Changing a nanobody against a Cro/CI family transcriptional regulator

The target, a Cro/CI family transcriptional regulator from Alteromonadales: MPFGQLVQPLSTSVGENGVEVRLIEQGQGVPNVDAYWMSVAPNTRREAEAHATGTQETITVISGTLEAGNISSTQLLLPGQSIAFSADLPHVYKTQDEWVTCLITIVYHKEAIK

The starting nanobody, numbered sequentially rather than by an antibody scheme: EVQLVESGGGLVRAGGSLRLSCAASLRGVSFSSSVVGWFRQDPGKEREFVAAIIISLDFTSYPDSVKGRFTISKDNARNAVYLQMNNLKPEDTAVYYCAVFALDYSVRQWKMYWGQGTQVTVSS

Predicted structure:
């Protein structure tokens, strides 16, 4: 699971690590693409483990200011801005003094290459 | 293919109301699984999120600056989204953009599509 143990947060309360995630759509194609709505509490830093080889992630910020990307190569994203990076490397999401809401897509190319 | 056309902008006195519309022509893209939002921007300033709705979940989100004054709503039959703006203030003056985040089936990629914007001006 790309977001650990968060299944479907239904409230504005933060989850175990200050992150709330809602599944918009789980893809069933080749490549397989999932989309999520994610909210991150203020003053939060979430490191995410590398996904399977060939996995790509795109984040589009809806509200707030998000620092995100591979741990050694993050970018600061304002509302309406996006980043794409290789999610098969360690990556991070970091907030400052405000909530961040963003849209995430995860593409799992590896399964198409069996 | 996605085309977004905003309408309903204009000049209004403080305390007044406007209703913005975003008509979407969605070919090869699912409206029912999309997220539709409104953003606003003054020249030389950061684009600011105003409202969003996750169509499939009927879930809406607003920043504190407009919560209680603005309401986003949808019309699935018309592939349209509306922003009702009440109790307008001079600081609400901006160009308002409709945006859609949706899966493009032809390339199997989620994309962000933007309208051209509509001017809202609130005078004292």
């Amino acid at each position: 699971m790309p977001f650990g143990q968060l299944v479907q947060p239904l409230s504005t309360s933060v989850g175990e690590n200050g992150v709330e995630v809602r599944l918009i759509e789980q893809g069933q194609g080749v490549p397989n693409v999932d989309a999520y709505w994610m909210s991150v509490a203020p003053n939060t830093r979430r490191e995410a483990e590398a996904h399977a080889t060939g996995t790509q992630e795109t984040i589009t910020v809806i509200s707030g200011t998000l620092e995100a990307g591979n741990i050694s190569s993050t970018q600061l994203l304002l509302p309406g801005q996006s980043i794409a990076f290789s999610a098969d490397l360690p990556h991070v999401y970091k907030t400052q003094d405000e909530w961040v809401t963003c849209l995430i897509t995860i593409v799992y190319h590896k399964e198409a290459i069996k | 293919e996605v085309q977004l056309v905003e309408s309903g902008g204009g000049l209004v006195r403080a305390g007044g109301s406007l209703r913005l519309s975003c008509a979407a022509s969605l070919r090869g893209v699912s409206f029912s699984s999309s997220v539709v939002g409104w953003f606003r921007q003054d020249p030389g300033k950061e684009r600011e999120f105003v409202a969003a709705i996750i169509i499939s979940l009927d879930f809406t989100s607003y920043p504190d600056s407009v919560k209680g004054r603005f309401t986003i709503s949808k019309d699935n039959a018309r592939n349209a989204v509306y922003l009702q703006m009440n109790n307008l203030k001079p600081e609400d003056t901006a160009v308002y953009y409709c945006a859609v985040f949706a899966l493009d089936y032809s390339v199997r990629q989620w994309k962000m599509y933007w309208g051209q914007g509509t001017q809202v001006t609130v005078s004292s």

Every structure and binding outcome here was predicted, and none was measured.

1. Consider Val35Ile, in the binder's CDR1: predicted affinity fell far below that of the starting design. Valine had rested against the target's Trp37 and Leu103, whereas the isoleucine variant could not be placed reliably. The extra methylene may have overfilled a snug site, though there were no dependable contacts to confirm that.

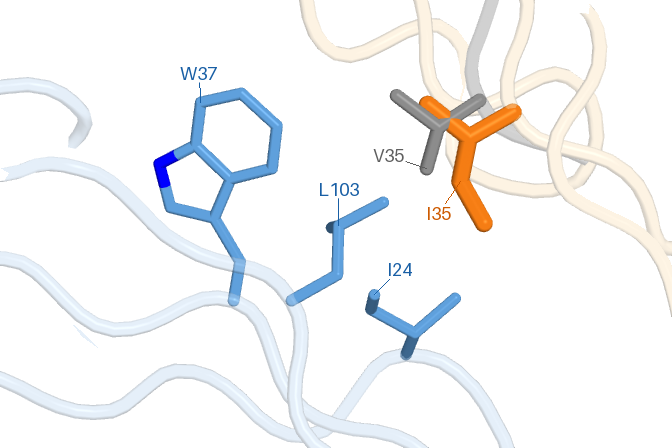
Val35Ile, with the old side chain in gray, the new one in orange, and target residues Ile24, Trp37 and Leu103 in blue. The close-ups each come from a single predicted structure, whose polar contacts are dashed; only those that persist from model to model count as bonds in the text.

2. With Leu57Ile in CDR2, the modelled interaction was essentially unaffected. Leucine had only grazed target Leu23, and isoleucine just brushed target Leu10. One marginal contact had replaced another, and the starting design remained the running best.

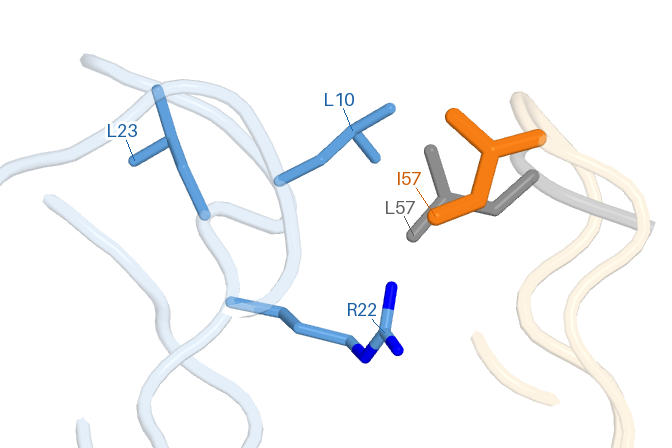
Leu57Ile with target Leu10, Arg22 and Leu23.

3. The predicted effect of Phe59Asn, also in CDR2, was detrimental. The phenyl ring had lain against target Arg22 and Trp37, and asparagine kept only Arg22. A small polar amide was probably a poor substitute for a ring beside tryptophan, and the change was dropped.

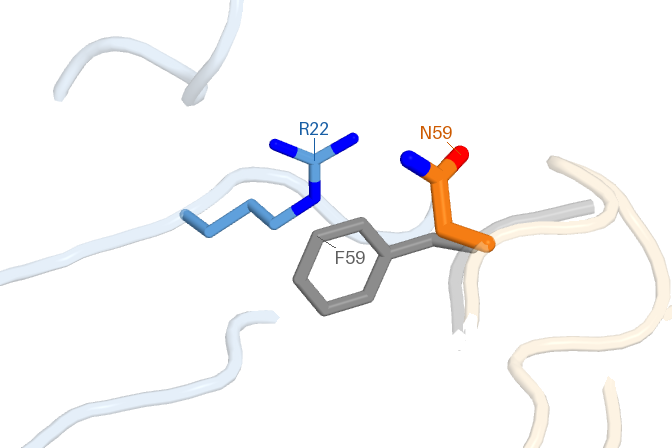
Phe59Asn with target Arg22, the old binder overlaid on the new pose.

4. Honestly, Phe101Thr in CDR3 looked like a wash in the prediction. Phenylalanine had contacted target Leu103 and Thr105, while threonine, in a shifted pose, met target Ile62 and Leu103. Binder Tyr105 gained a hydrogen bond to target Glu25, and binder Arg108 reached target Val33 and hydrogen-bonded through its backbone to target Thr105. Those gains may have offset the lost ring. Phe101 stayed.

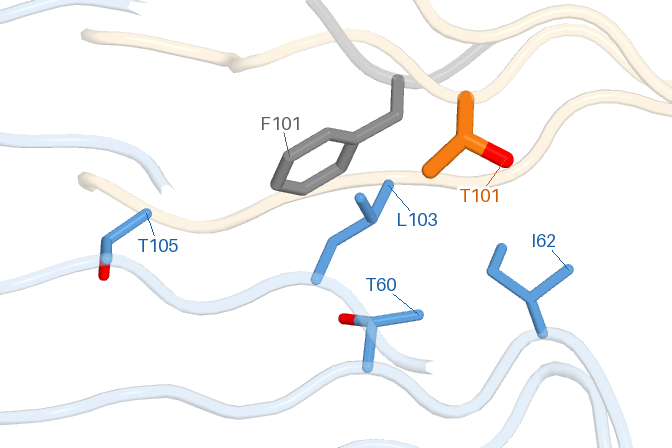
Phe101Thr with target Thr60, Ile62, Leu103 and Thr105.

5. Computed against the running best, Arg108Gly in CDR3 came out positive for binding. Arginine had leaned on target Val30 and hydrogen-bonded to its backbone, yet glycine merely skimmed target Pro31 and Val33. The contacts alone did not explain the gain; perhaps glycine's backbone freedom let the loop settle more comfortably. This variant became the running best.

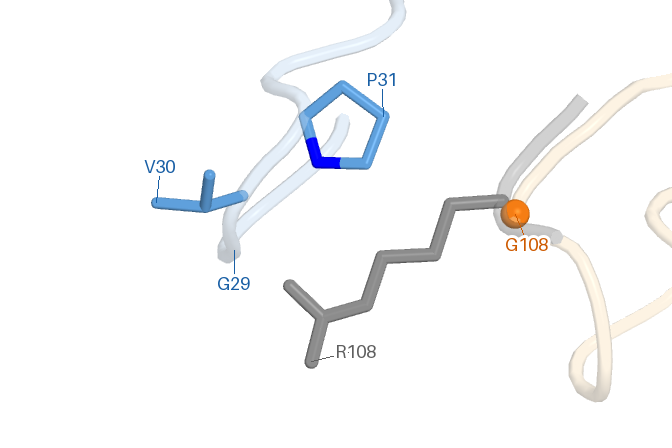
Arg108Gly with target Gly29, Val30 and Pro31.

6. Phe59Asp made predicted binding weaker than that of the new running best. Aspartate formed a salt bridge with target Arg22 but gave up the ring's packing against Arg22 and Trp37. Charged groups are costly to strip of water, and this pairing apparently could not repay the lost nonpolar contact.

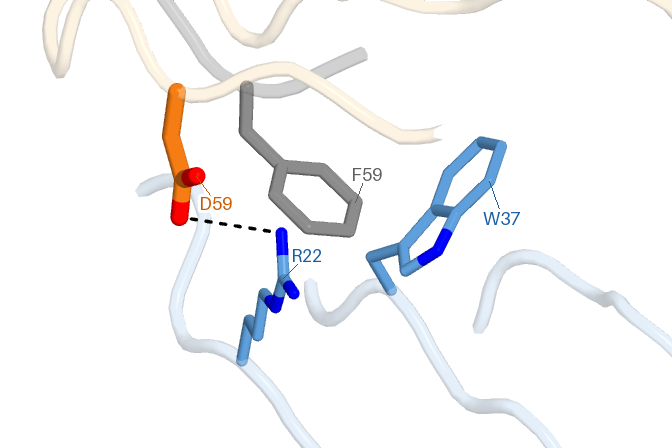
Phe59Asp with target Arg22 and Trp37.

7. Consider Val35Ala: relative to the running best, computed affinity was sharply lowered. Valine had been nestled against target Ile24 and Trp37 in this design, and alanine hardly reached Ile24, probably leaving a gap. Together with step 1, this suggested a site sensitive to size in both directions.

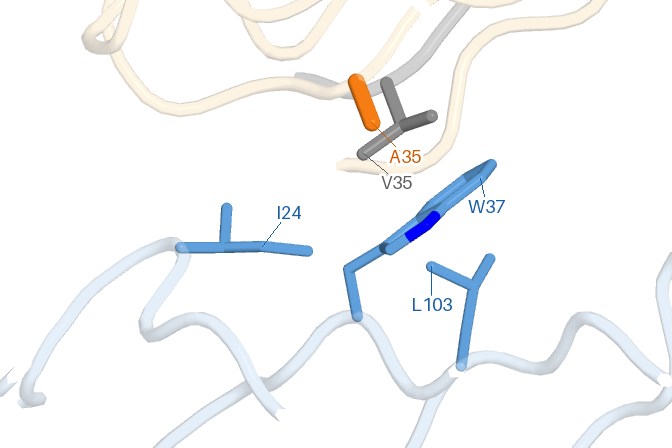
Val35Ala with target Ile24, Trp37 and Leu103.

8. With Phe59Lys, the modelled interaction was strongly disfavoured. Lysine still lay along target Arg22, but it lost target Trp37 and brought a positive charge close to the arginine. Repulsion on top of lost packing would explain why the drop was steeper than with asparagine or aspartate. A new contact between binder Val35 and target Leu103 did not rescue it.

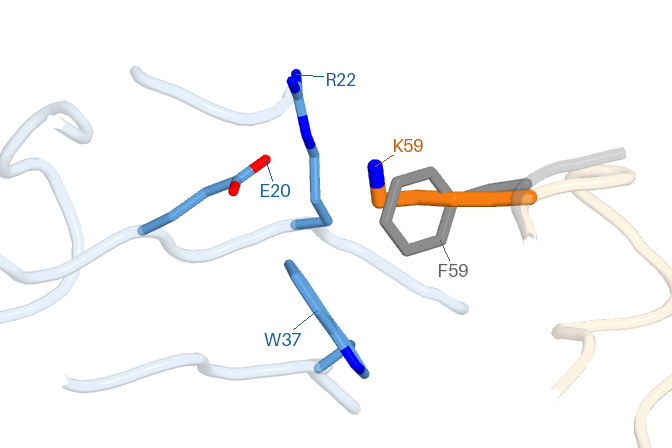
Phe59Lys with target Glu20, Arg22 and Trp37.

9. The predicted effect of Met112Pro in CDR3 was favourable. Methionine had made only glancing contact with target Thr60 and Leu103, whereas proline sat against target Gly80, and the pose moved. Binder Val35, Leu57 and Phe101 picked up target Leu103, Arg22 and Thr60, respectively. In exchange, Val35 left target Ile24, Phe101 left target Thr105, and binder Ser33 lost its hydrogen bond to target Glu25. Proline restricts the backbone, so it may have held the loop in a better-fitting shape. It joined Gly108 in the running best.

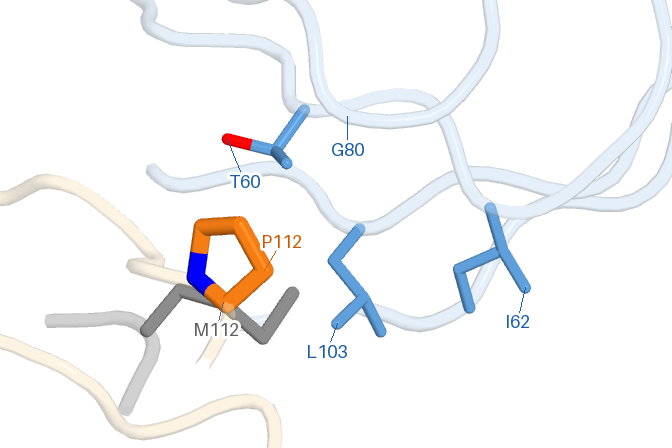
Met112Pro with target Thr60, Ile62, Gly80 and Leu103.

10. Honestly, the modelled Leu57Glu variant looked no better or worse. Leucine by now rested on target Arg22, and glutamate replaced that packing with a salt bridge. The two ways of meeting the arginine seemed about equally useful, and Leu57 was kept.

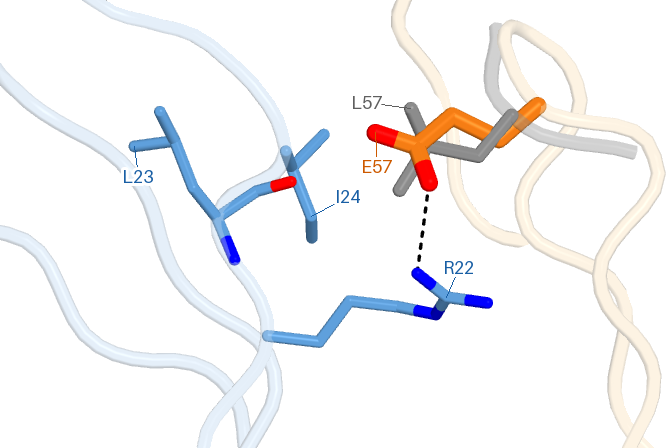
Leu57Glu with target Arg22, Leu23 and Ile24.

11. Computed against the running best, Ala102Gly in CDR3 was flat for binding. Neither residue made a consistent contact with the target. The neighbouring binder Leu103 lost touch with target Val33, apparently at little cost, and the change was not carried forward.

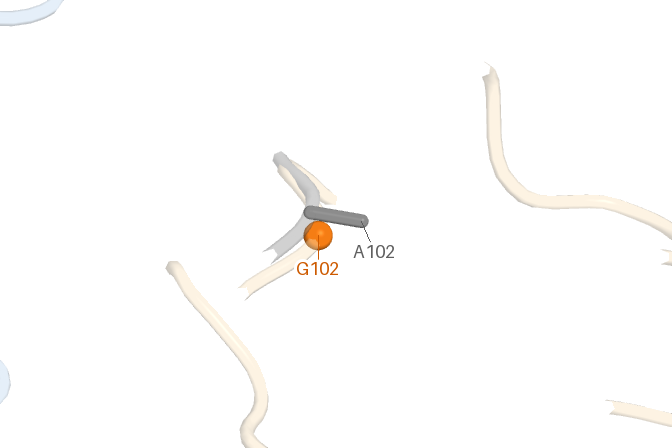
Ala102Gly, with no target residue near enough to be drawn.

12. Phe59Gln made predicted binding weaker. Glutamine hydrogen-bonded to target Arg22 but did not reproduce the ring's packing there or on target Trp37. Like asparagine, aspartate and lysine, it stayed near the arginine and lost the tryptophan, which pointed to Trp37 as the contact worth protecting.

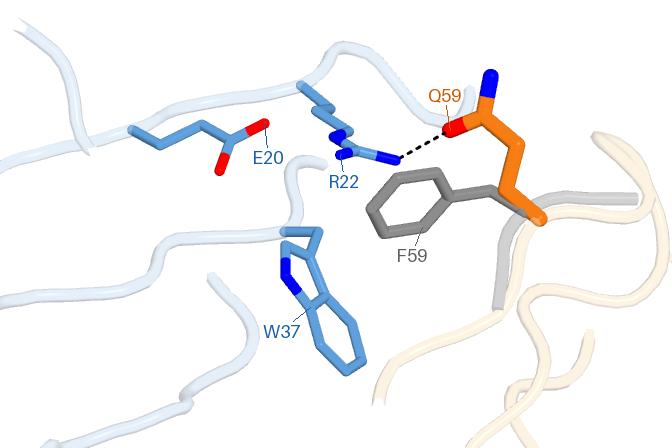
Phe59Gln with target Glu20, Arg22 and Trp37.

13. Consider Trp110Phe in CDR3: expected affinity was neither clearly raised nor lowered. Tryptophan had spanned target Ile24, Ala35, Thr60, Leu103 and Ile104, and hydrogen-bonded to the backbone of Ile104. Phenylalanine lost that bond and covered target Ala35, Leu103 and Thr105, while its own backbone preserved a hydrogen bond to Thr60. Binder Ser33 also regained its bond to target Glu25. With that help, a smaller aromatic ring seemed sufficient, though Trp110 stayed in the running best.

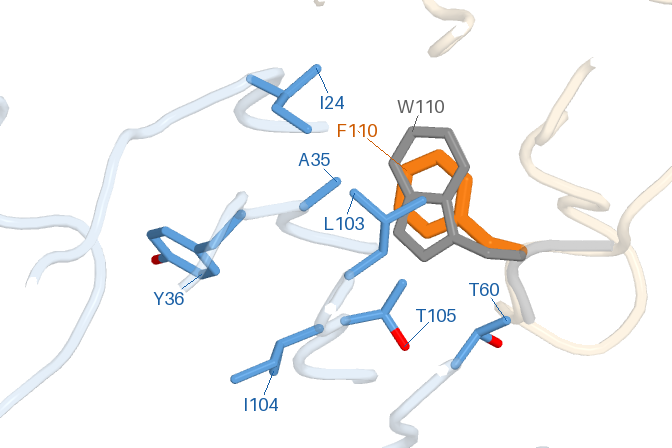
Trp110Phe with target Ile24, Ala35, Tyr36, Thr60, Leu103, Ile104 and Thr105.

14. With Pro112Glu, the predicted interaction was heavily disfavoured. Proline's close fit against target Gly80 gave way to faint contact with Gly80 and Thr60. Binder Leu57 lost target Arg22, and target Thr60 lost both its packing with binder Phe101 and its hydrogen bond to the backbone of binder Trp110, although Trp110 gained target Thr105. A looser loop and a charge with no evident partner may both have contributed.

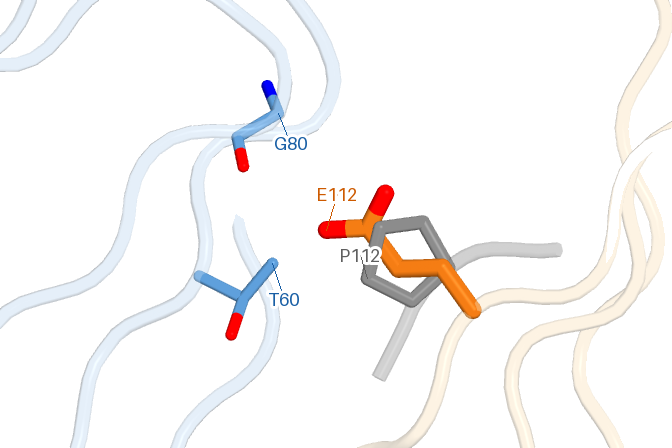
Pro112Glu with target Thr60 and Gly80.

15. The computed effect of Pro112Leu was detrimental. Leucine only brushed target Thr60 and Gly80, and the binder repositioned. Its Val35, Phe101 and Trp110 gained target Ile24, Thr105 and Glu25, respectively, but Phe101 lost target Thr60 and Ile62, and binder Leu103 lost target Val33. Hydrophobicity alone apparently could not replace proline's shape.

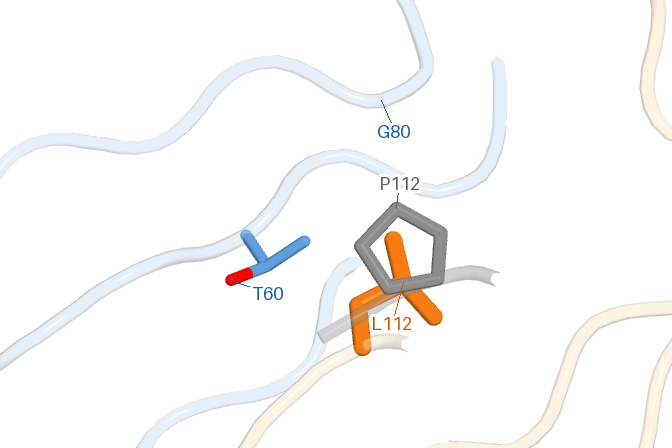
Pro112Leu with target Thr60 and Gly80.

16. Honestly, Pro112Gly looked like a setback for predicted binding. Where proline had met target Gly80, glycine held no lasting contact. It offered neither a ring to pack nor backbone restraint, and either loss could have accounted for the result. Pro112 stayed.

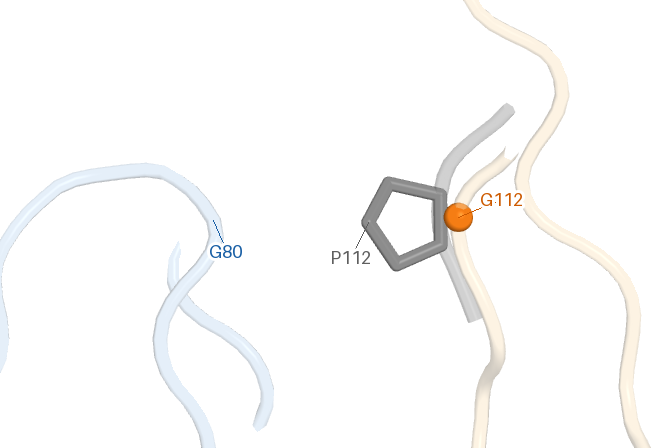
Pro112Gly with target Gly80.

The best design overall came from step 9. It carried Arg108Gly and Met112Pro and was predicted to bind far better than the start.

Its sequence: EVQLVESGGGLVRAGGSLRLSCAASLRGVSFSSSVVGWFRQDPGKEREFVAAIIISLDFTSYPDSVKGRFTISKDNARNAVYLQMNNLKPEDTAVYYCAVFALDYSVGQWKPYWGQGTQVTVSS

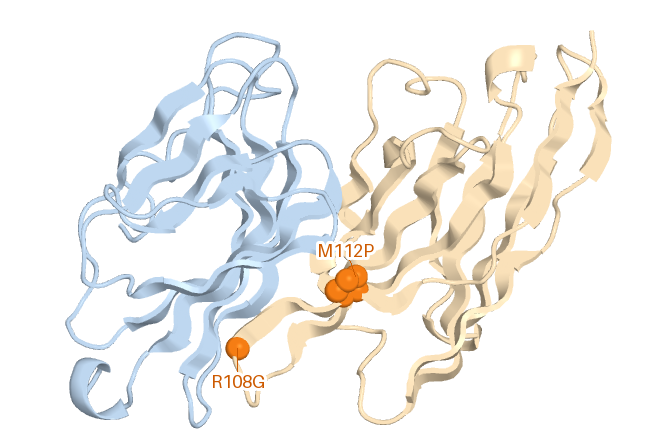
The whole final complex, with the target in pale blue, the binder in pale orange, and side chains that differ from the start as orange spheres.

For this target, the predictions favoured largely nonpolar coverage of its strands. Binder Val35, Ala52, Ile54, Phe59 and Ser61 gathered around target Trp37, while framework Phe39 and Phe49 covered target Ile62. Of these, only positions 35 and 59 were varied. Position 35 did best with valine's exact size, and position 59 with an aromatic ring reaching both Trp37 and Arg22 on the target.

In CDR3, the predictions favoured glycine at 108, whose backbone hydrogen-bonded to target Thr58 and Thr105 in the final model, and a compact, rigid proline at 112 against target Gly80. Either tryptophan or phenylalanine served at 110, over target Ala35 and Leu103. Binder positions 57, 101 and 102 tolerated the changes tried.

The predictions argued against resizing the binder's Val35, replacing its Pro112, or trading its Phe59 ring for a polar or charged side chain, above all a positive one beside target Arg22.